Student: A histidine sits on a helix at this site, near a phenylalanine and several acidic residues. The target is an FtsK gamma domain-containing protein from a Dehalococcoidia bacterium, and the binder is an antibody Fv, numbered sequentially along each chain.

Target: MERCEPTALPELVVSFEDTSDADGSISNSNNGDSLFEQAASLAHSQKTLSVSLLQRRLRIGYPRAARLMDELEDEGIVGAGEPGKPRPVL

Starting Fv: VH: EVQLQQSGAELVRAGSSVKMSCKASGYTLTSRQFNWVKQRPGQGLEWIGYIVLRYGYTKYNEKFKGKTTLTVDKSSSTAYMQLRSLTSEDSAVYFCARRSPEKKVTYFAYWGQGTTLTVSS VL: DISMTQGTSSLSARLGDRVTISCRASQDISNTLNWYQQKPDGTVSLLIYYASNLQSGVPSRFSGSGSGTDYSLTISTLEQEDIATYFCQQHVQQPMTFGGGTKLEIK

A model of the two together, with the target as the first chain:
């Protein structure tokens, strides 16, 4: 499945605010409110992780879930994979 | 060019704990994941786990849960590994390693020089 | 866990020989295999990633091949500096595992 997504990967911005995450703020605490930290915690309990699971568990749309998956891959928490298929958790 | 400088050799008594370090320098914008690898004398390599510098997220090989604790200091780009309840089985060389951030394929492009731990009874 | 078996633990060859070091995985690892070199002073470096890709700065006499469960590292023309121990490593699933190593000596 070769669906091109022209969306560039966002800079690693750890914003923990609701809809106003455009300013690129970074949380200095591990209080568990980070969307990325929630995604990583979910990945920790799985052998594989899918974008659809991120969407359901984090109640977010596909574009944001796809970006989270790319961030997890950049940090080495999940492995590379084909679009639309679950990623191995590393 | 990324350099990983590990702390010096340790000689410790069985039953005690030890904490060793791995400092990244050069280009801290590269791989943000520190991996730890154990090599016993005359033996192969065992992956212990990794820690992600920015978030402190950890993943351990199940074999090493309970033995090891990984931590980081973001301001100095330093990862730490603590080994507890030391026995002769813990005598080994311990490497830190980091992956290349520009590749989506996981491999350890950067290795520290290793820290030799000797546990005396 | 995926076990990685290197066919020999020690290998002797002459300068200029073609040397092949084998690595077998207990299951299909889909080319998700790396090769590392450990020099006698203990330093470790990456040689090959994803079965066949040569890491930058590694001499072209090194090559990797294989698929499925069977992989090889080849040194086309053995040089003195190639005295080392060679390890294969899979990273297709946790925990990442390494082969037992093959120590290469020049006779």
């Amino acid at each position: 499945m070769e669906r091109c997504e022209p969306t560039a990967l966002p800079e690693l911005v750890v914003s923990f605010e609701d809809t106003s995450d455009a300013d690129g703020s970074i949380s200095n605490s591990n209080n568990g409110d980070s969307l990325f930290e929630q995604a990583a915690s979910l990945a920790h309990s799985q052998k594989t992780l899918s974008v659809s699971l991120l969407q359901r568990r984090l109640r977010i749309g596909y574009p944001r879930a796809a970006r989270l998956m790319d961030e997890l891959e950049d940090e080495g928490i999940v492995g590379a994979g084909e679009p639309g298929k679950p990623r191995p958790v590393l | 060019e990324v350099q990983l400088q590990q702390s010096g050799a340790e000689l410790v008594r069985a039953g005690s704990s030890v904490k060793m370090s791995c400092k990244a320098s050069g280009y801290t914008l590269t791989s943000r994941q520190f991996n730890w690898v154990k090599q016993r004398p005359g033996q192969g390599l065992e992956w212990i786990g990794y820690i992600v510098l920015r978030y402190g997220y950890t993943k351990y090989n199940e074999k090493f849960k309970g033995k090891t604790t990984l931590t980081v200091d973001k301001s100095s780009s330093t990862a730490y590994m603590q080994l507890r309840s030391l026995t002769s089985e813990d005598s080994a060389v311990y490497f830190c390693a980091r992956r290349s951030p520009e590749k989506k394929v996981t491999y350890f492009a950067y290795w520290g020089q290793g820290t030799t731990l000797t546990v005396s009874s | 866990d995926i076990s990685m078996t290197q066919g020999t633990s020690s290998l002797s060859a002459r300068l200029g020989d073609r040397v092949t070091i084998s690595c077998r995985a207990s299951q299909d690892i889909s080319n998700t295999l790396n090769w590392y070199q450990q020099k006698p002073d203990g330093t470790v470096s990456l040689l090959i990633y994803y079965a066949s890709n040569l890491q930058s700065g590694v001499p072209s006499r090194f090559s990797g091949s294989g698929s499925g469960t069977d992989y090889s590292l080849t040194i086309s023309t053995l040089e003195q500096e190639d005295i080392a121990t060679y390890f294969c490593q899979q990273h297709v699933q946790q925990p990442m595992t390494f082969g037992g190593g093959t120590k290469l000596e020049i006779k």

How do they meet?

Tutor: Every structure and outcome here is computed, and no binding has been measured. I'll mark binder residues VH or VL; the rest are the target's. VH Tyr57 and VH Lys59 lie against that histidine, His44. VH Tyr55 covers Phe36 and Glu75, VH Arg32 pairs with Glu75, and VH Tyr50 hydrogen-bonds to the Leu90 backbone.

Student: What about VH methionine in place of Arg54, tyrosine in place of Thr58 and methionine in place of Lys59?

Tutor: This variant comes out behind in the prediction, with no reliable pose. Methionine cannot keep VH Lys59's hydrogen bond to the Leu90 backbone, which may contribute.

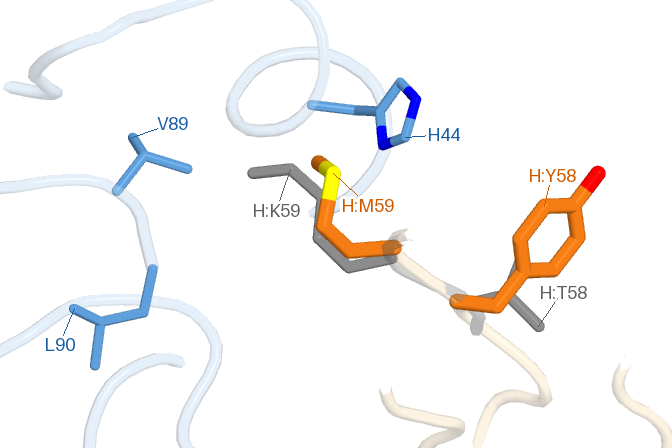
VH Tyr58 and Met59 near target His44 and Leu90, with old side chains gray, new ones orange and target residues blue. Dashes in these pictures mark polar contacts in a single prediction; the text goes by what most predictions agree on, which may be fewer bonds.

Student: And VH glutamate in place of Tyr50, serine in place of Tyr55 and isoleucine in place of Thr58?

Tutor: Predicted binding is far weaker, and the placement is uncertain. Removing two interface rings while adding negative charge near an acidic site is a plausible cause.

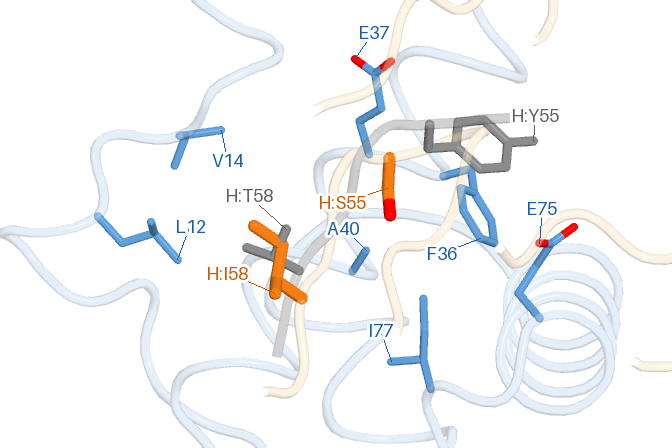
VH Ser55 and Ile58 with target Phe36, Glu37 and Glu75.

Student: Suppose VH has threonine in place of Tyr50, phenylalanine in place of Tyr57 and proline in place of Thr106.

Tutor: It falls far behind in the prediction. No dependable pose emerges, perhaps because the tyrosine hydroxyls that reach Leu90 and His44 in the parent are gone.

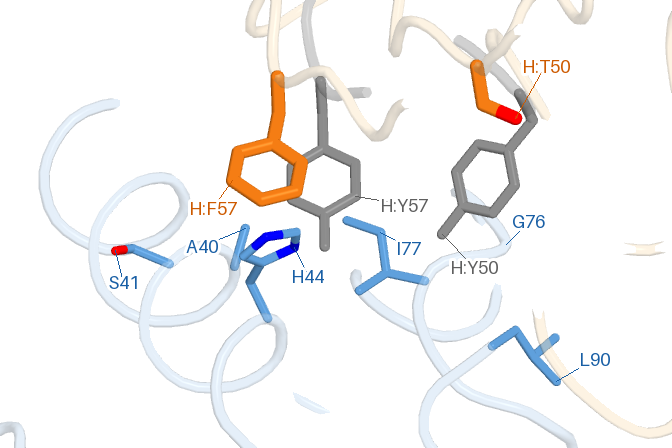
VH Phe57 and Thr50 with target His44, Ile77 and Leu90.

Student: How about VH leucine in place of Arg32, phenylalanine in place of Tyr50 and isoleucine in place of Lys104?

Tutor: That is predicted to bind more weakly, with its pose unresolved. It gives up the groups that bond to Glu75 and the Leu90 backbone, though no single mutation can be blamed.

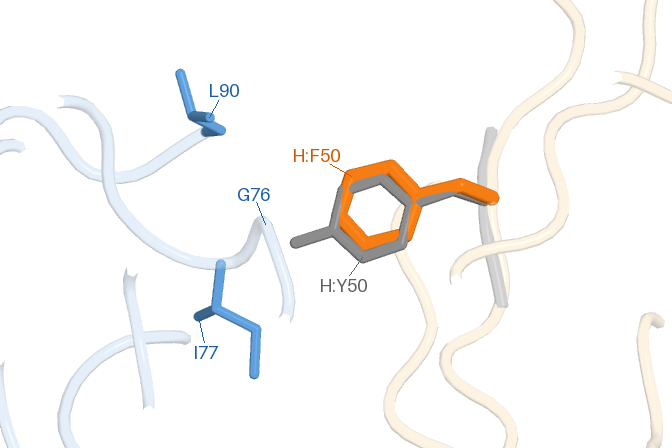
VH Phe50 beside target Gly76, Ile77 and Leu90.

Student: What does lysine in place of VH Tyr57 do alone?

Tutor: It comes out far behind in the prediction, without a trustworthy pose. The tyrosine rests on Ala40, His44 and Ile77 and hydrogen-bonds to His44. A flexible, charged chain probably cannot replace that broad ring.

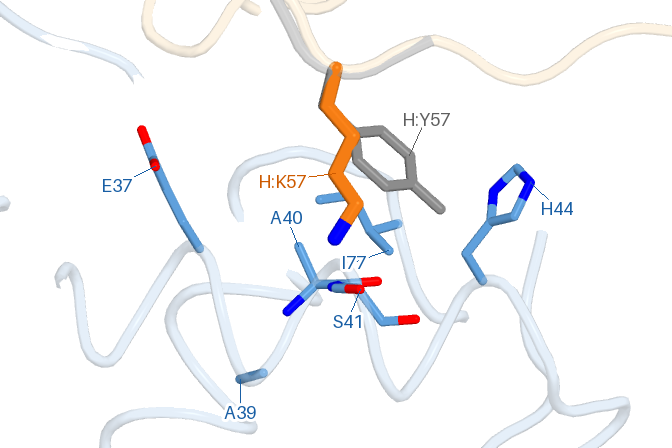
VH Lys57 near target Ala40, His44 and Ile77.

Student: And VH arginine in place of Tyr55, methionine in place of Lys59 and tryptophan in place of Arg99?

Tutor: Binding is predicted to weaken. The pose is unclear, so I can only suspect the lost ring on Phe36 or the lost bond to Leu90.

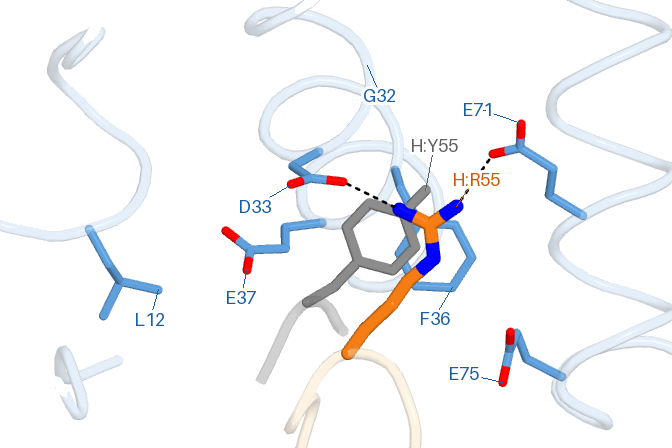
VH Arg55 among target Asp33, Phe36 and Glu75.

Student: What about VH arginine in place of Ser31, leucine in place of Val52 and leucine in place of Arg99?

Tutor: This variant comes out ahead in the prediction and becomes the parent. The longer VH Leu52 reaches Phe36 as well as Glu75, VH Arg31 bonds backbone to backbone with Asp74, and VH Leu99 only grazes Gly76. As the pose shifts, VH Tyr50 moves its hydrogen bond from Leu90 to His44, and VH Tyr57 trades Ile77 for Glu37. Fuller coverage of Phe36 may help, but the mutations cannot be separated.

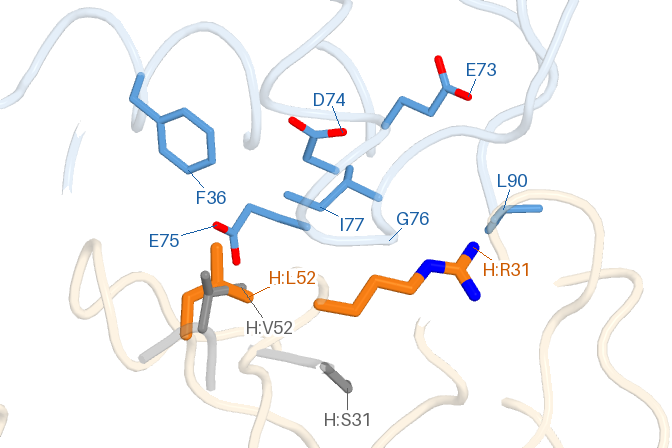
VH Leu52 and Arg31 with target Phe36, Asp74 and Glu75.

Student: On that parent, what of VH leucine in place of Gly26, asparagine in place of Arg54 and phenylalanine in place of Tyr55?

Tutor: Weaker binding is predicted. VH Phe55 keeps Phe36 and Glu75 but loses the tyrosine's Asp33 contact and hydrogen bond to Glu71. Contacts at the other two positions are unchanged, suggesting that the hydroxyl matters.

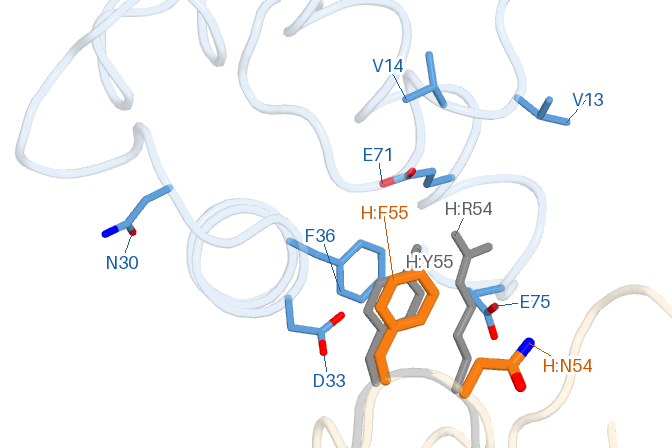
VH Phe55 and Asn54 near target Asp33, Phe36 and Glu71.

Student: And tyrosine in place of VL Gln94?

Tutor: It comes out about level in the prediction, so the parent stays. The ring keeps contact with Leu90 and adds His44, possibly offsetting glutamine's lost hydrogen bond to the Leu90 backbone.

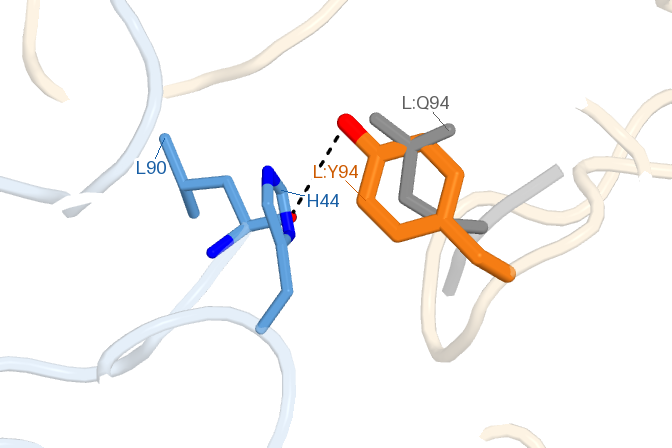
VL Tyr94 with target His44 and Leu90.

Student: What happens with glycine in place of VH Tyr50?

Tutor: The variant is predicted to bind far more weakly and has no convincing pose. Glycine removes both the hydrogen bond to His44 and a ring that may support neighbouring residues.

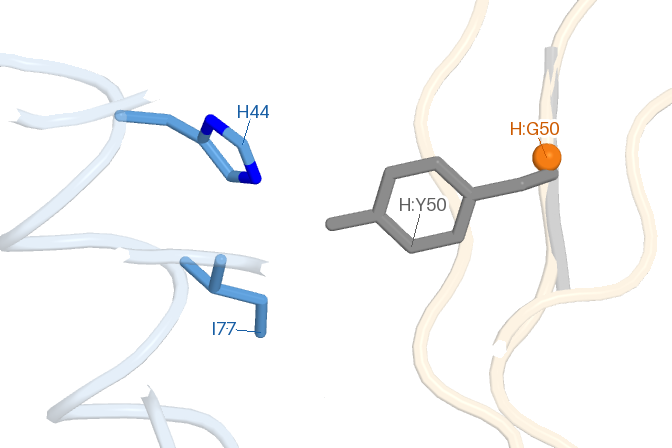
VH Gly50 near target His44 and Ile77.

Student: Consider VH valine in place of Thr28, serine in place of Tyr55 and tyrosine in place of Leu99.

Tutor: The prediction puts it far behind. VH Ser55 merely brushes Phe36 and Glu37, and the other two new residues make no lasting contact. VH Arg54 gains a salt bridge to Glu71, apparently too little to make up for the missing ring.

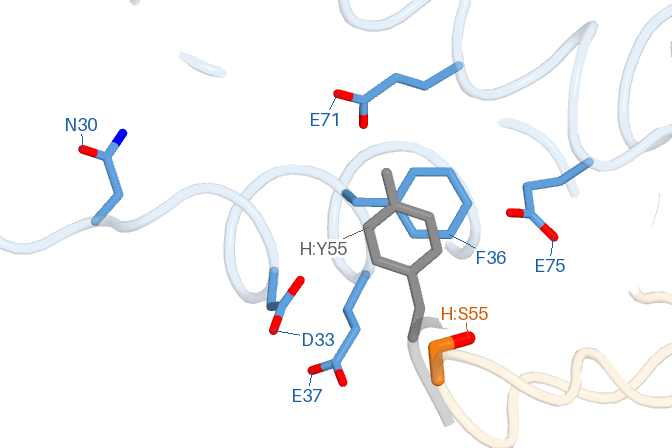
VH Ser55 with target Phe36, Glu37 and Glu71.

Student: How does arginine in place of VL Met96 fare?

Tutor: It is predicted to bind more tightly and is carried forward. Methionine makes no stable contact, whereas arginine hydrogen-bonds to the Leu90 backbone, taking over from VL Gln94 in a shifted pose. Leu90 ends the target chain as given, so a positive charge may suit its carboxylate.

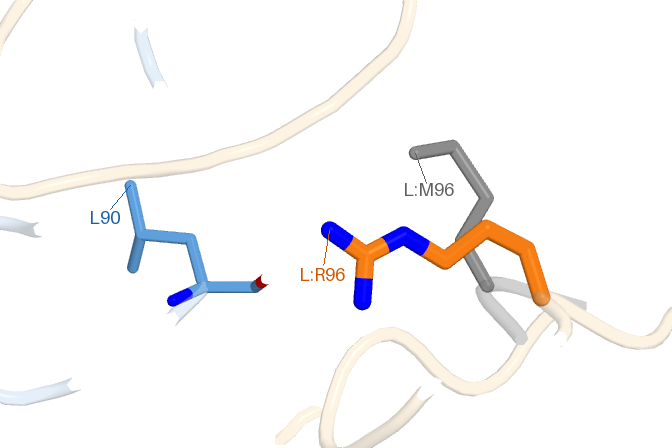
VL Arg96 beside target Leu90.

Student: And threonine in place of VH Pro101?

Tutor: Predicted binding is essentially unchanged, and proline stays. The pose moves, but neither residue consistently touches the target.

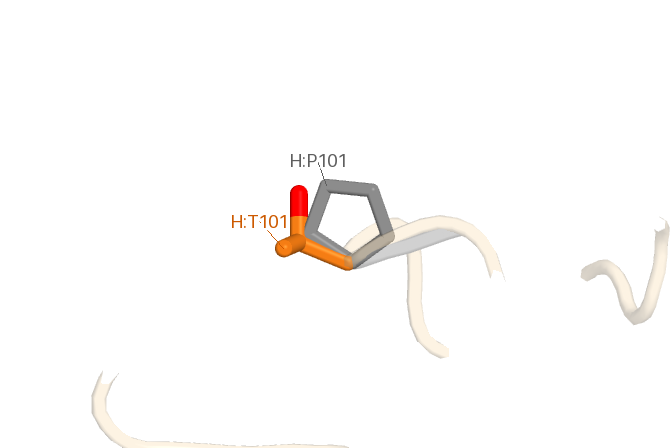
Threonine in place of VH Pro101, with no target residue near enough to draw.

Student: What about serine in place of VH Arg31, valine in place of VH Pro101 and lysine in place of VL Thr32?

Tutor: Together they come out ahead in the prediction, giving a new parent. VH Val101 settles against Leu90, VH Ser31 loses the Asp74 backbone bond, and VL Lys32 stays clear of the target. In the altered pose, VH Leu99 meets Gly76, VH Lys104 meets Pro88, and VH Lys103 leaves Glu73 and Asp74 for Ala80. VL Arg96 loses its hydrogen bond. The new packing along CDR-H3 plausibly outweighs these losses.

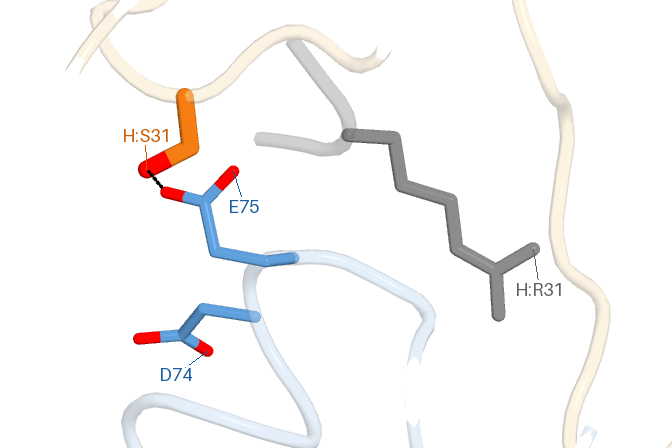
VH Ser31 near target Asp74 and Glu75.

Student: Suppose we have arginine in place of VH Ser31, threonine in place of VH Val101 and tyrosine in place of VL His91.

Tutor: That falls behind in the prediction. VH Arg31 regains the Asp74 bond, but VH Thr101 lets go of Leu90, which VL Tyr91 only skims. The pose shifts, adding polar contacts with Glu71 and Glu73 while VH Leu99 and VH Lys104 lose their packing. Threonine is valine's size but polar, so lost nonpolar contact may be responsible.

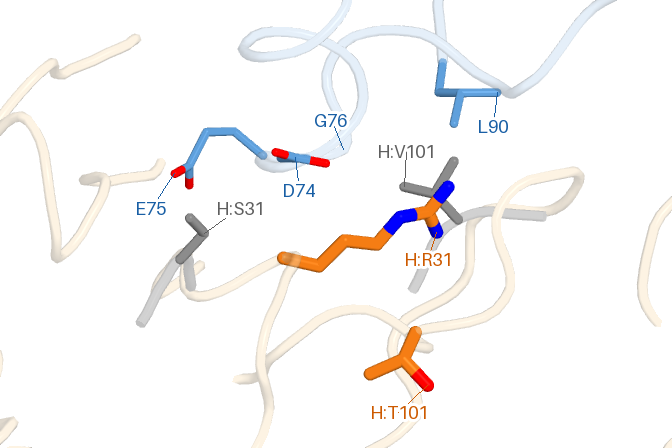
VH Arg31 and Thr101 with target Asp74, Gly76 and Leu90.

Student: And aspartate in place of VL Arg96?

Tutor: Far weaker binding is predicted. The arginine's light touch on Leu90 disappears, and in the shifted pose VH Leu99 loses Gly76 and VH Lys103 loses Ala80. Since arginine also outperforms neutral methionine, charge probably matters here, even with little direct contact.

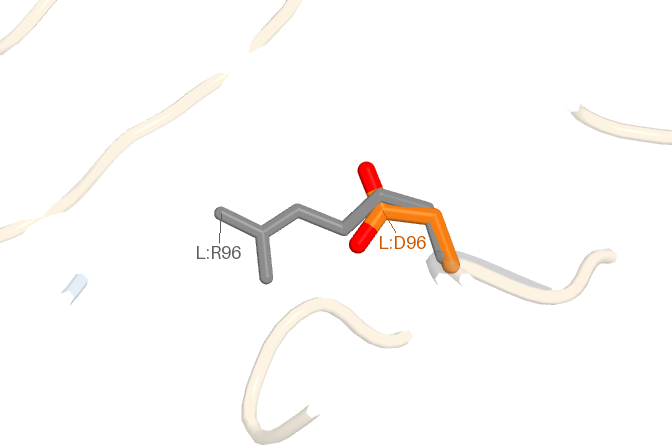
Aspartate in place of VL Arg96, with no target residue near enough to draw.

Student: Which design is best overall?

Tutor: The one with VH Leu52, Leu99 and Val101 plus VL Lys32 and Arg96, which comes out far ahead of the start in the prediction and has a confidently modelled interface.

Final Fv: VH: EVQLQQSGAELVRAGSSVKMSCKASGYTLTSRQFNWVKQRPGQGLEWIGYILLRYGYTKYNEKFKGKTTLTVDKSSSTAYMQLRSLTSEDSAVYFCARLSVEKKVTYFAYWGQGTTLTVSS VL: DISMTQGTSSLSARLGDRVTISCRASQDISNKLNWYQQKPDGTVSLLIYYASNLQSGVPSRFSGSGSGTDYSLTISTLEQEDIATYFCQQHVQQPRTFGGGTKLEIK

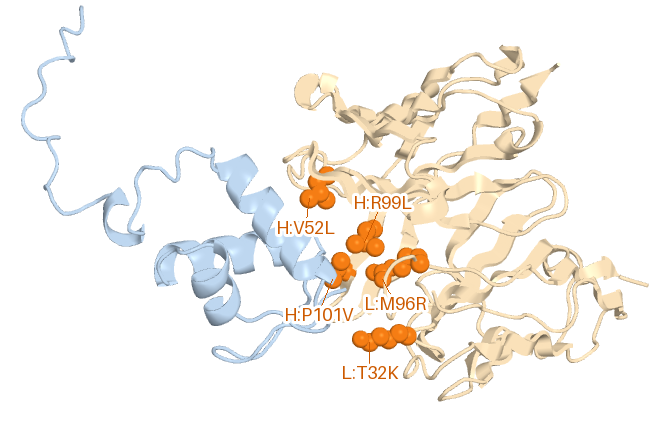
The final complex, target pale blue and binder pale orange, with side chains that differ from the start as orange spheres.

Student: So what does this target want from a binder?

Tutor: The predictions favor tyrosines in CDR-H2: VH Tyr50 hydrogen-bonding to His44, VH Tyr57 lying across Glu37, Ala40 and His44, and VH Tyr55 covering Phe36 and Glu75. VH Lys59 also flanks His44, while VH Gln33 and VH Lys103 bond to the target's backbone. Nonpolar side chains appear welcome at VH 52 against Phe36, VH 99 against Gly76 and VH 101 against Leu90, though each arrives alongside other mutations. At VL 96 the predictions favor arginine. They argue against acid there, against glycine at VH 50 or lysine at VH 57, and, less directly, against replacing VH Tyr55.